# Tuning a nanobody against N-acetylneuraminic acid phosphatase

Target, from a cartilaginous fish (Chondrichthyes): MYIPISFKDRDSCKLLKYCLLYLYCYFPSHKTQVKDLLITQHGYEESAAHLVIEKFYMKLENGHPGSSMQRDIDKERALLFELAIQETNGTKPDKGLAAECYFLWKNTRLKHIHIPAEVKAMLRKLRQSYKLLLLTNGSSSVQREKIKVCQCEKYFDIIVVGGEQQEQKPASSIFQECFRLLEVKPDACVMIGDDLKTDIQGGVNAGVRATIWINNNNLKPDAHNAVPDHTVKTVLEVKDILERFN

Starting nanobody (VHH): EVQLVESGGGLVQPGGSLRLSCAASGFTFSIKFMSWVRQAPGKGLEWIGRISGSGRTYYNPSLKSLVTISRDNSKNTLYLQMNSLRAEDTATYYCAREVLIVTGPGMDIYGAMDYWGQGTTVTVSS

A model of the two together, with the target as the first chain:
């Protein structure tokens, strides 16, 4: 005979025990190191080195038809450097220089990507009382490298990369899978993120109890954006808002 | 600080039963995934299963018929019931807190353990 544990105990006093969080990893800029390589070791003028870097970032953000055909992310992104170099100099492809630039860029970024110490402390403290789920958009390989370098398993109870799933934020389906993993109804969850179109819109569409928008870039929402329940400047302000729901 | 303390180990005869306990402190036990892991002498770690905060269980298929994981959230205690014990079940049994890492389009779950107990030793011998 199973004697039911009291259903009206301490759990009924904590309505919001779960957070869906987009983890903000600090990414310091390392454009200078590749730029210096091009200038000091390969004879580039500063304006040409700068243009190569700008073209690389443009291709990285927007994609390129040739690069989308590669299954190897390192080869794909090295190709973006090759194209950026060729477009700047207008002559022969230089796969050697492109690979050198790419791996310097990649290794410099991975070396300095981190979760700030005060954010680590906050996440550890929140995790004592909340179940924290990390939900990211983007490709598996990119996000898994970030998660590994930041050691996100130390700070989150569940880690989900949306790009590995059938749909990403803001699709309701990925949020429903998160609720299933958390074993909660949506109204027991708070969605915290920095993107109105994915994080906040997705949270609203999925029916979460509250949405918290982290507006660390002072963006101005337009009339078509979802309206967050709360707006903060940094993720560090989130703890005070969560305490209001108790 | 997070603490996990196992108890209930000891000597048991083949075919016998044993219930292990794990006392948890330093976190809200009722909302965390918990697991049991064992290590036979000279062998690697073997995952036994996990239990969610709400009590849903997941087992290593090779052990599913031999074990039952349960929890009492009012006592912050995790349990492992083992039946029909065999000599090969001789091991140190650990409780752990589990992080779920979800991969692939099928939502495959791989566990990582962020805190471990000291372990309790079970010896199955006539």
């Amino acid at each position: 005979m199973y004697i039911p544990i009291s259903f009206k105990d301490r759990d009924s006093c904590k309505l919001l025990k779960y957070c869906l969080l987009y983890l903000y990893c600090y990414f310091p800029s390392h454009k200078t190191q590749v730029k210096d390589l091009l200038i000091t070791q390969h004879g580039y003028e500063e304006s040409a080195a700068h243009l190569v870097i700008e073209k690389f970032y443009m291709k990285l953000e927007n994609g390129h038809p040739g690069s989308s055909m590669q299954r190897d992310i390192d080869k794909e992104r090295a190709l973006l450097f090759e194209l950026a170099i060729q477009e700047t100099n207008g002559t022969k492809p230089d796969k050697g220089l492109a690979a050198e630039c790419y791996f310097l860029w990649k290794n410099t970024r991975l070396k300095h990507i981190h979760i700030p110490a005060e954010v680590k402390a906050m996440l550890r403290k929140l995790r004592q009382s909340y179940k924290l789920l990390l939900l990211t958009n983007g490709s598996s390989s990119v996000q898994r490298e970030k998660i590994k370098v930041c050691q996100c398993e130390k700070y989150f109870d569940i880690i989900v990369v949306g790009g590995e799933q059938q749909e990403q934020k803001p699709a309701s389906s990925i949020f429903q899978e998160c609720f299933r993993l958390l074993e909660v109804k949506p109204d027991a969850c708070v969605m915290i993120g920095d993107d109105l179109k994915t994080d906040i819109q997705g949270g609203v569409n999925a029916g979460v109890r509250a949405t918290i928008w982290i507006n660390n870039n002072n963006l101005k929402p337009d009339a078509h954006n979802a309206v967050p329940d709360h707006t903060v400047k940094t993720v560090l302000e989130v703890k005070d808002i969560l305490e209001r729901f108790n | 600080e997070v603490q996990l303390v196992e108890s209930g180990g000891g000597l048991v005869q083949p075919g016998g039963s044993l219930r292990l306990s794990c006392a948890a402190s330093g976190f809200t036990f009722s909302i965390k995934f918990m697991s049991w892991v064992r290590q036979a002498p000279g062998k690697g770690l073997e995952w036994i299963g996990r239990i969610s905060g709400s009590g849903r269980t997941y087992y290593n298929p090779s052990l599913k018929s031999l074990v039952t994981i349960s929890r009492d959230n009012s006592k912050n205690t995790l349990y492992l019931q083992m039946n029909s014990l065999r000599a090969e079940d001789t091991a140190t049994y650990y409780c752990a807190r589990e992080v779920l890492i979800v991969t692939g389009p099928g939502m495959d779950i791989y566990g990582a353990m962020d805190y471990w107990g000291q372990g309790t030793t079970v010896t199955v011998s006539s």

The site centers on a target strand, I158 to V161, which the nanobody's CDR3 follows through backbone hydrogen bonds from L100 and V102. CDR1 lies against target R127 to K131, and CDR2 reaches target E183 on a loop. Numbering is sequential along each chain and follows no antibody scheme.

All structures and binding outcomes here are computed, and none has been checked by measurement. Each candidate is compared with its parent, the best design up to that point.

## CDR1 and the surface around target R127

T28E+K32Q+I101T is predicted to bind far more weakly than the starting design. In the parent's CDR1, T28 hydrogen bonds to the backbone of target Q128, while K32 forms a salt bridge with target D157 and hydrogen bonds to the backbones of target R127 and Y130. I101, in CDR3, only grazes the target. The candidate cannot be placed reliably, so its contacts are unknown. Neutral glutamine cannot keep a salt bridge, a plausible cost, but the three changes cannot be separated.

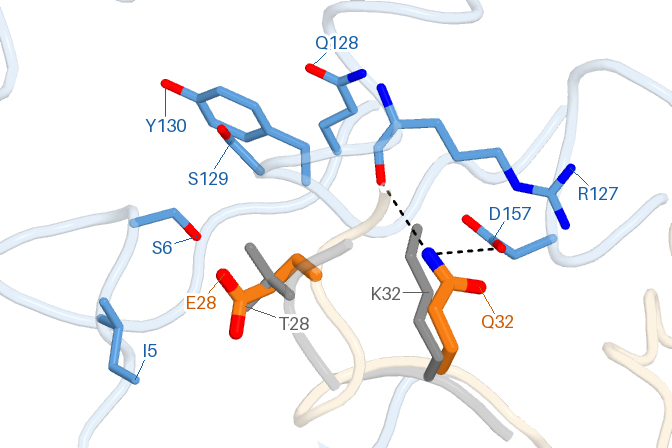
T28E and K32Q near target R127, Q128, Y130 and D157, with old side chains gray, new ones orange and target residues blue. Only one of the repeated predictions is pictured each time, with dashes for its possible hydrogen bonds; the discussion ignores those that don't recur across predictions.

With Y58I+R97S, predicted binding is about the same, and the parent stays. Binder Y58 in CDR2 brushes target E183, and binder R97 in CDR3 sits near the equally positive target R127. Neither replacement keeps a steady contact. Separating like charges often helps, but no net benefit appears in this pair.

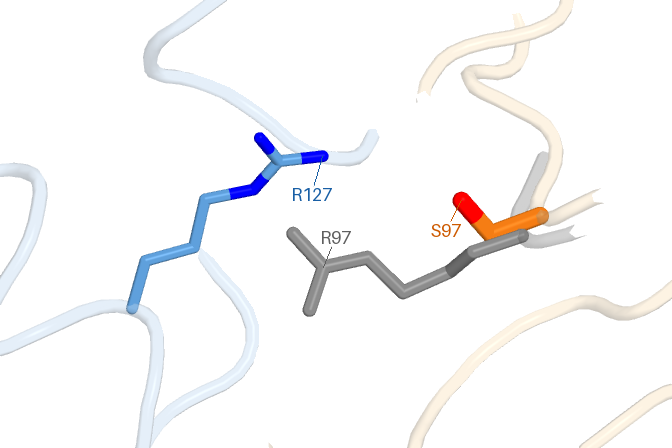
R97S shown with target R127.

F27M+F33W performs on a par with the parent in silico and is not kept. Either residue at binder position 27 only skims target Q128. Binder F33 rests against target K131 and I158, whereas tryptophan makes only light contact with target I158 and L181. A larger ring does not automatically pack more closely.

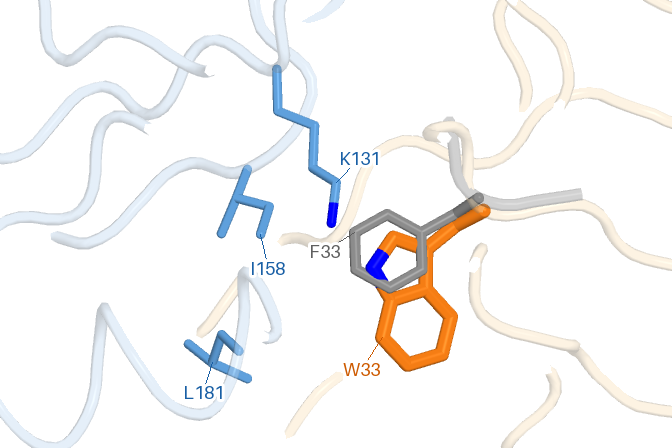
F33W beside target K131, I158 and L181.

## The CDR3 loop and its neighbors

G104Y+P105D+M107H is a far poorer predicted binder. In the parent, the G104 backbone hydrogen bonds to target E164 and Q165, P105 lies lightly against that same loop, and M107 leans on target Q165 and E177. No dependable binding pose emerges for the candidate. Glycine permits unusual backbone angles and proline restricts them, so replacing both may disturb the loop's shape.

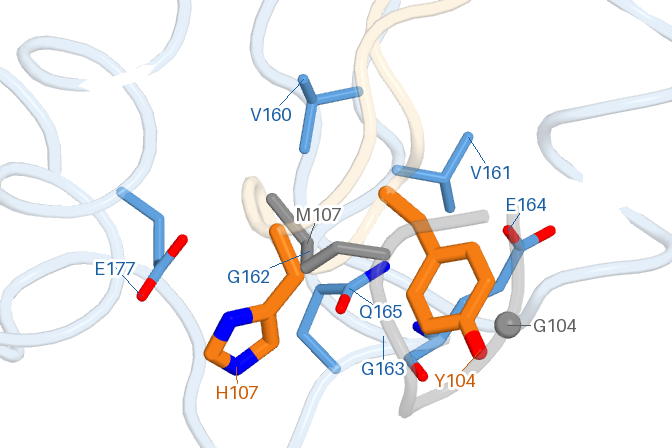
G104Y and M107H, laid onto the parent's pose, near target E164, Q165 and E177.

E98Y+P105D is predicted to destabilize the complex greatly. Both original residues have only marginal contacts, E98 with target D157 and P105 with target E164 and Q165, yet the candidate's placement becomes uncertain. Those contacts do not explain so large a loss. P105D is shared with the previous candidate, which suggests a structural role for the proline without proving it.

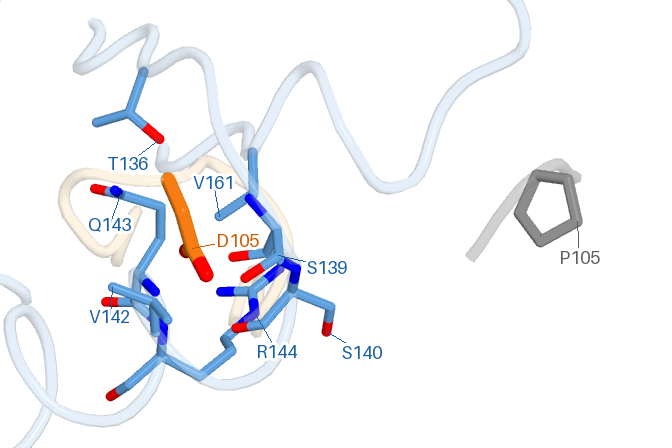
P105D, laid onto the parent's pose, with target S140, R144 and V161 among the residues drawn.

F33Y+M107Y is predicted to bind more tightly and becomes the parent. In CDR1, Y33 trades the phenylalanine's packing for a hydrogen bond to the backbone of target L181, the kind of bond its added hydroxyl allows. In CDR3, Y107 lies against target Q165 and E177 as methionine did, and a ring with a polar tip may suit those polar neighbors better. Elsewhere, binder S54 gains a backbone hydrogen bond to target E183, and binder I101 settles against target I159. The credit belongs to the pair.

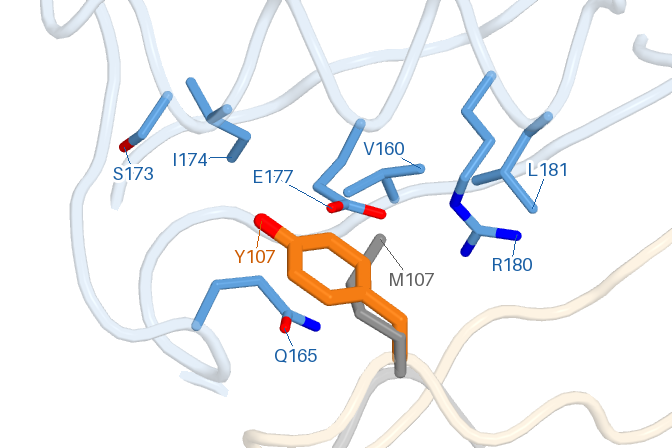
M107Y among target Q165, I174, E177 and L181.

## CDR1 and CDR3 around the target strand

T28I+I31D leaves predicted binding essentially unchanged and is not carried forward. Binder I28 gives up threonine's hydrogen bonds to target Q128. Binder I31 touches target S12, Y130 and K131 and makes a backbone hydrogen bond to K131, while D31 retains only the packing against K131. Binder K32 also loses its hydrogen bonds to the target backbone, and binder G53 gains one to target E183. These CDR1 bonds appear dispensable, or at least readily offset.

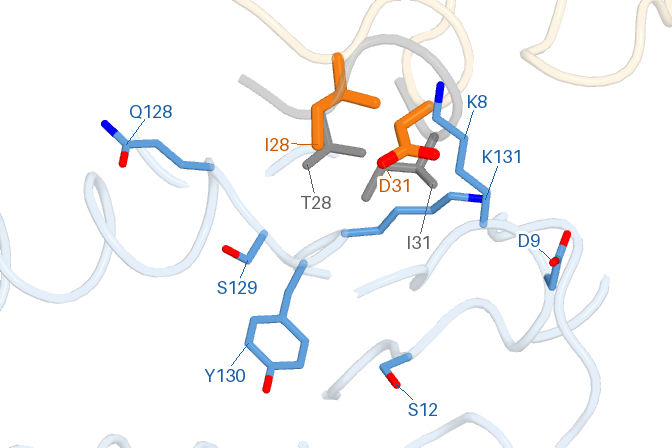
T28I and I31D near target K8, S12, Q128 and K131.

Y33F+L100I+P105K underperforms badly in silico. Y33F removes the hydroxyl that reaches target L181. The parent's L100 pairs its backbone with target D157 and I159 and rests its side chain on target I158, while P105 hardly touches the target. The candidate has no trustworthy pose for comparison, a result it shares with both earlier replacements of P105.

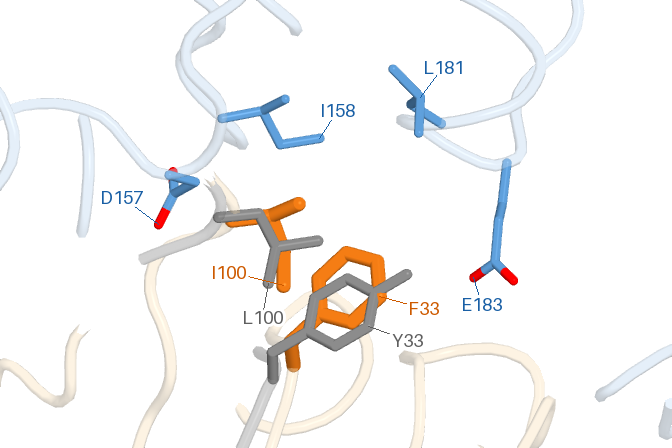
L100I and Y33F with target D157, I158, L181 and E183.

Y33F+R56S+Y107P is predicted to bind much worse. Binder F33 returns to target I158 without the bond to target L181, and P107 loses tyrosine's contacts with target Q165 and E177. A new hydrogen bond from binder S56 to target E183 and some extra packing elsewhere evidently fail to compensate. Proline has little reach and constrains the backbone, making it a likely contributor, though its effect is not isolated.

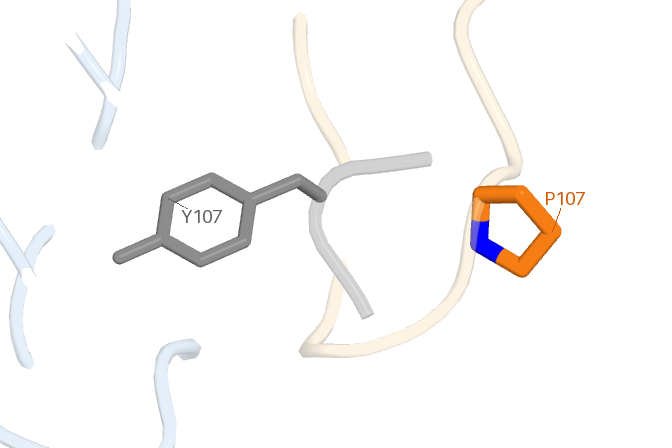
Y107P, with the old binder laid onto the new pose and no target residue close enough to draw.

## Contacts with target E183, R127 and R144

S54Y+D114S is a poorer predicted binder than the parent. In CDR2, S54 hydrogen bonds to target E183 through both backbone and side chain, whereas tyrosine merely lies against it. In CDR3, the salt bridge from D114 to target R127 becomes a hydrogen bond from neutral serine. Each change leaves a charged target residue with a seemingly weaker partner, so either could account for the loss.

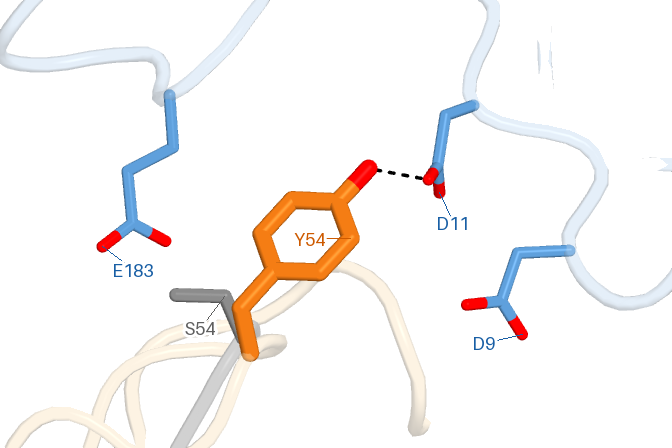
S54Y near target D9, D11 and E183.

For T103E+D114V, the prediction is much weaker binding. The parent's T103 makes glancing contact with target R144, E164 and Q165, and a longer, acidic side chain might crowd that spot or repel E164. Valine cannot reproduce the salt bridge from binder D114 to target R127. Both explanations remain tentative because the candidate cannot be positioned with confidence.

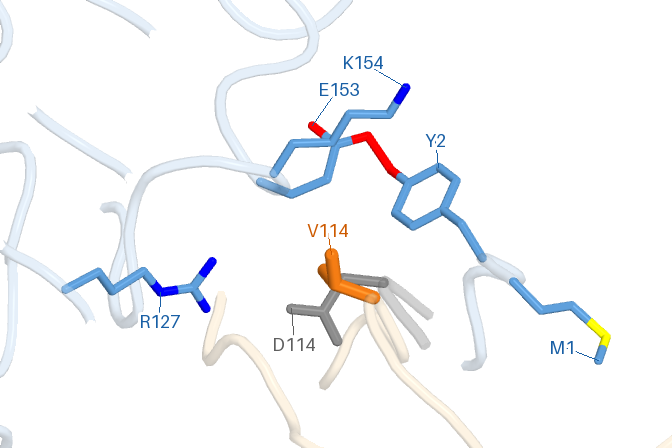
D114V with target R127, E153 and K154.

## The rim of the interface

I31D+Y58R+G106K outperforms the parent in silico, and all three changes carry forward. Binder D31 again keeps only its packing against target K131, whose charge it complements. Position 58 still has no lasting contact, and K106 grazes target Q165 as glycine did. Binder T28 and K32 lose hydrogen bonds to the target backbone.

The visible gain is at unchanged binder R56, which now packs against target E183, forms a salt bridge with it and hydrogen bonds to the backbone of target R180. The benefit may therefore be indirect. I31D brought no net gain alongside T28I, so it cannot simply be given the credit here.

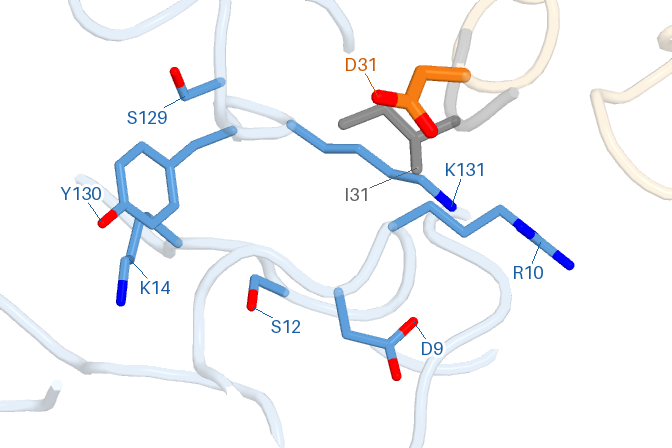
I31D near target S12, Y130 and K131.

T28I+L100I+Y107F is predicted to bind more weakly. Binder I28 exchanges a hydrogen bond for packing against target Q128 and S129, and I100 preserves leucine's contacts. F107 still lies against target Q165 and E177 and adds target L181, but lacks the backbone hydrogen bond to Q165 that Y107 makes in this parent. Binder R56 also loses its bond to target R180. Lost polar contacts may outweigh the added packing, or isoleucine's branching may fit less well at position 100.

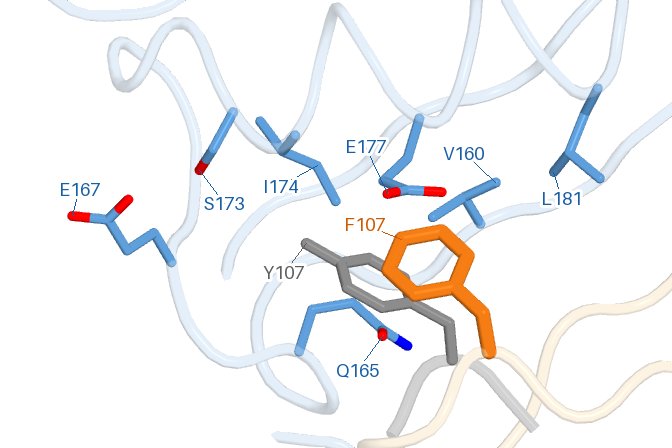
Y107F among target Q165, I174, E177 and L181.

T28I+R56K+D108E is predicted to stabilize the complex and is kept. Binder I28 only brushes target Q128 and S129, losing threonine's hydrogen bond. K56 gives up arginine's bonds to target R180 and E183, retaining just a light touch on E183. Neither acid at binder position 108 contacts the target steadily, and binder G104 loses its bond to target E164. These contacts do not explain the improvement, and they caution against treating the R56 salt bridge as essential.

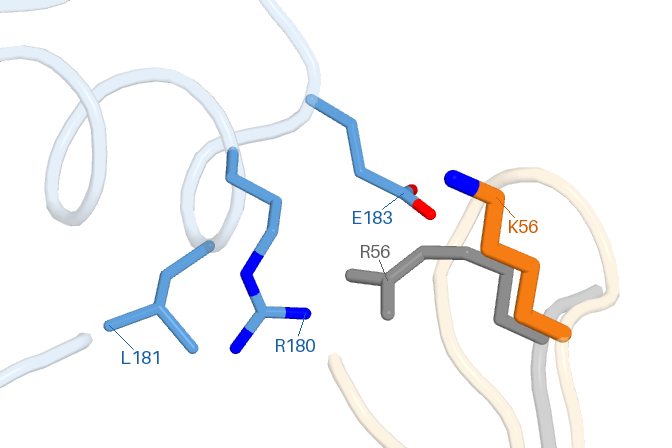
R56K beside target R180, L181 and E183.

## The whole interface

That last candidate is the best overall, carrying T28I+I31D+F33Y+R56K+Y58R+G106K+M107Y+D108E. It is a far better predicted binder than the starting nanobody, and its interface is modelled with confidence.

Final sequence: EVQLVESGGGLVQPGGSLRLSCAASGFIFSDKYMSWVRQAPGKGLEWIGRISGSGKTRYNPSLKSLVTISRDNSKNTLYLQMNSLRAEDTATYYCAREVLIVTGPKYEIYGAMDYWGQGTTVTVSS

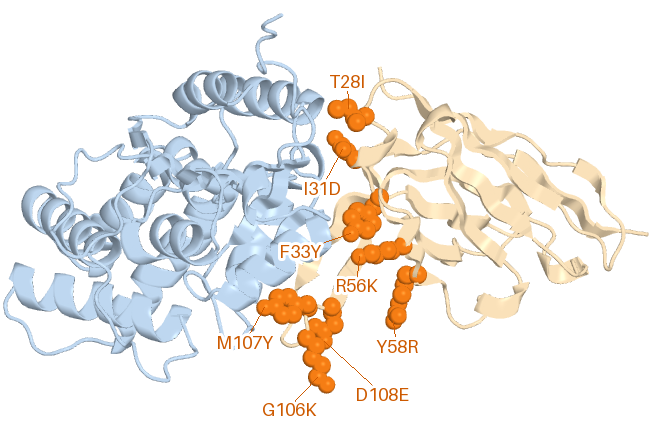
The final complex, with the target pale blue, the binder pale orange and side chains that differ from the start as orange spheres.

The predictions favor a CDR3 that pairs with the target strand, with binder L100 and V102 bonding backbone to backbone with target D157, I159 and V161. Nonpolar side chains from binder V99 to V102 pack alongside, and binder T103 hydrogen bonds to target R144. Tyrosines are favored together at binder positions 33 and 107, one reaching the backbone of target L181 and the other covering target Q165, I174 and E177.

Around that core, the favored designs keep binder K32 opposite target D157, binder D114 opposite target R127, and the small hydroxyl side chains of binder S52 and S54 at target E183. Binder positions 28, 31, 56 and 58 appear more accommodating.

The predictions argue against replacing binder G104 or P105, putting proline at 107, adding bulk at 54, or removing the charges at 32 and 114. Each of those changes appears only alongside others, so treat them as likely hazards whose individual costs are unknown.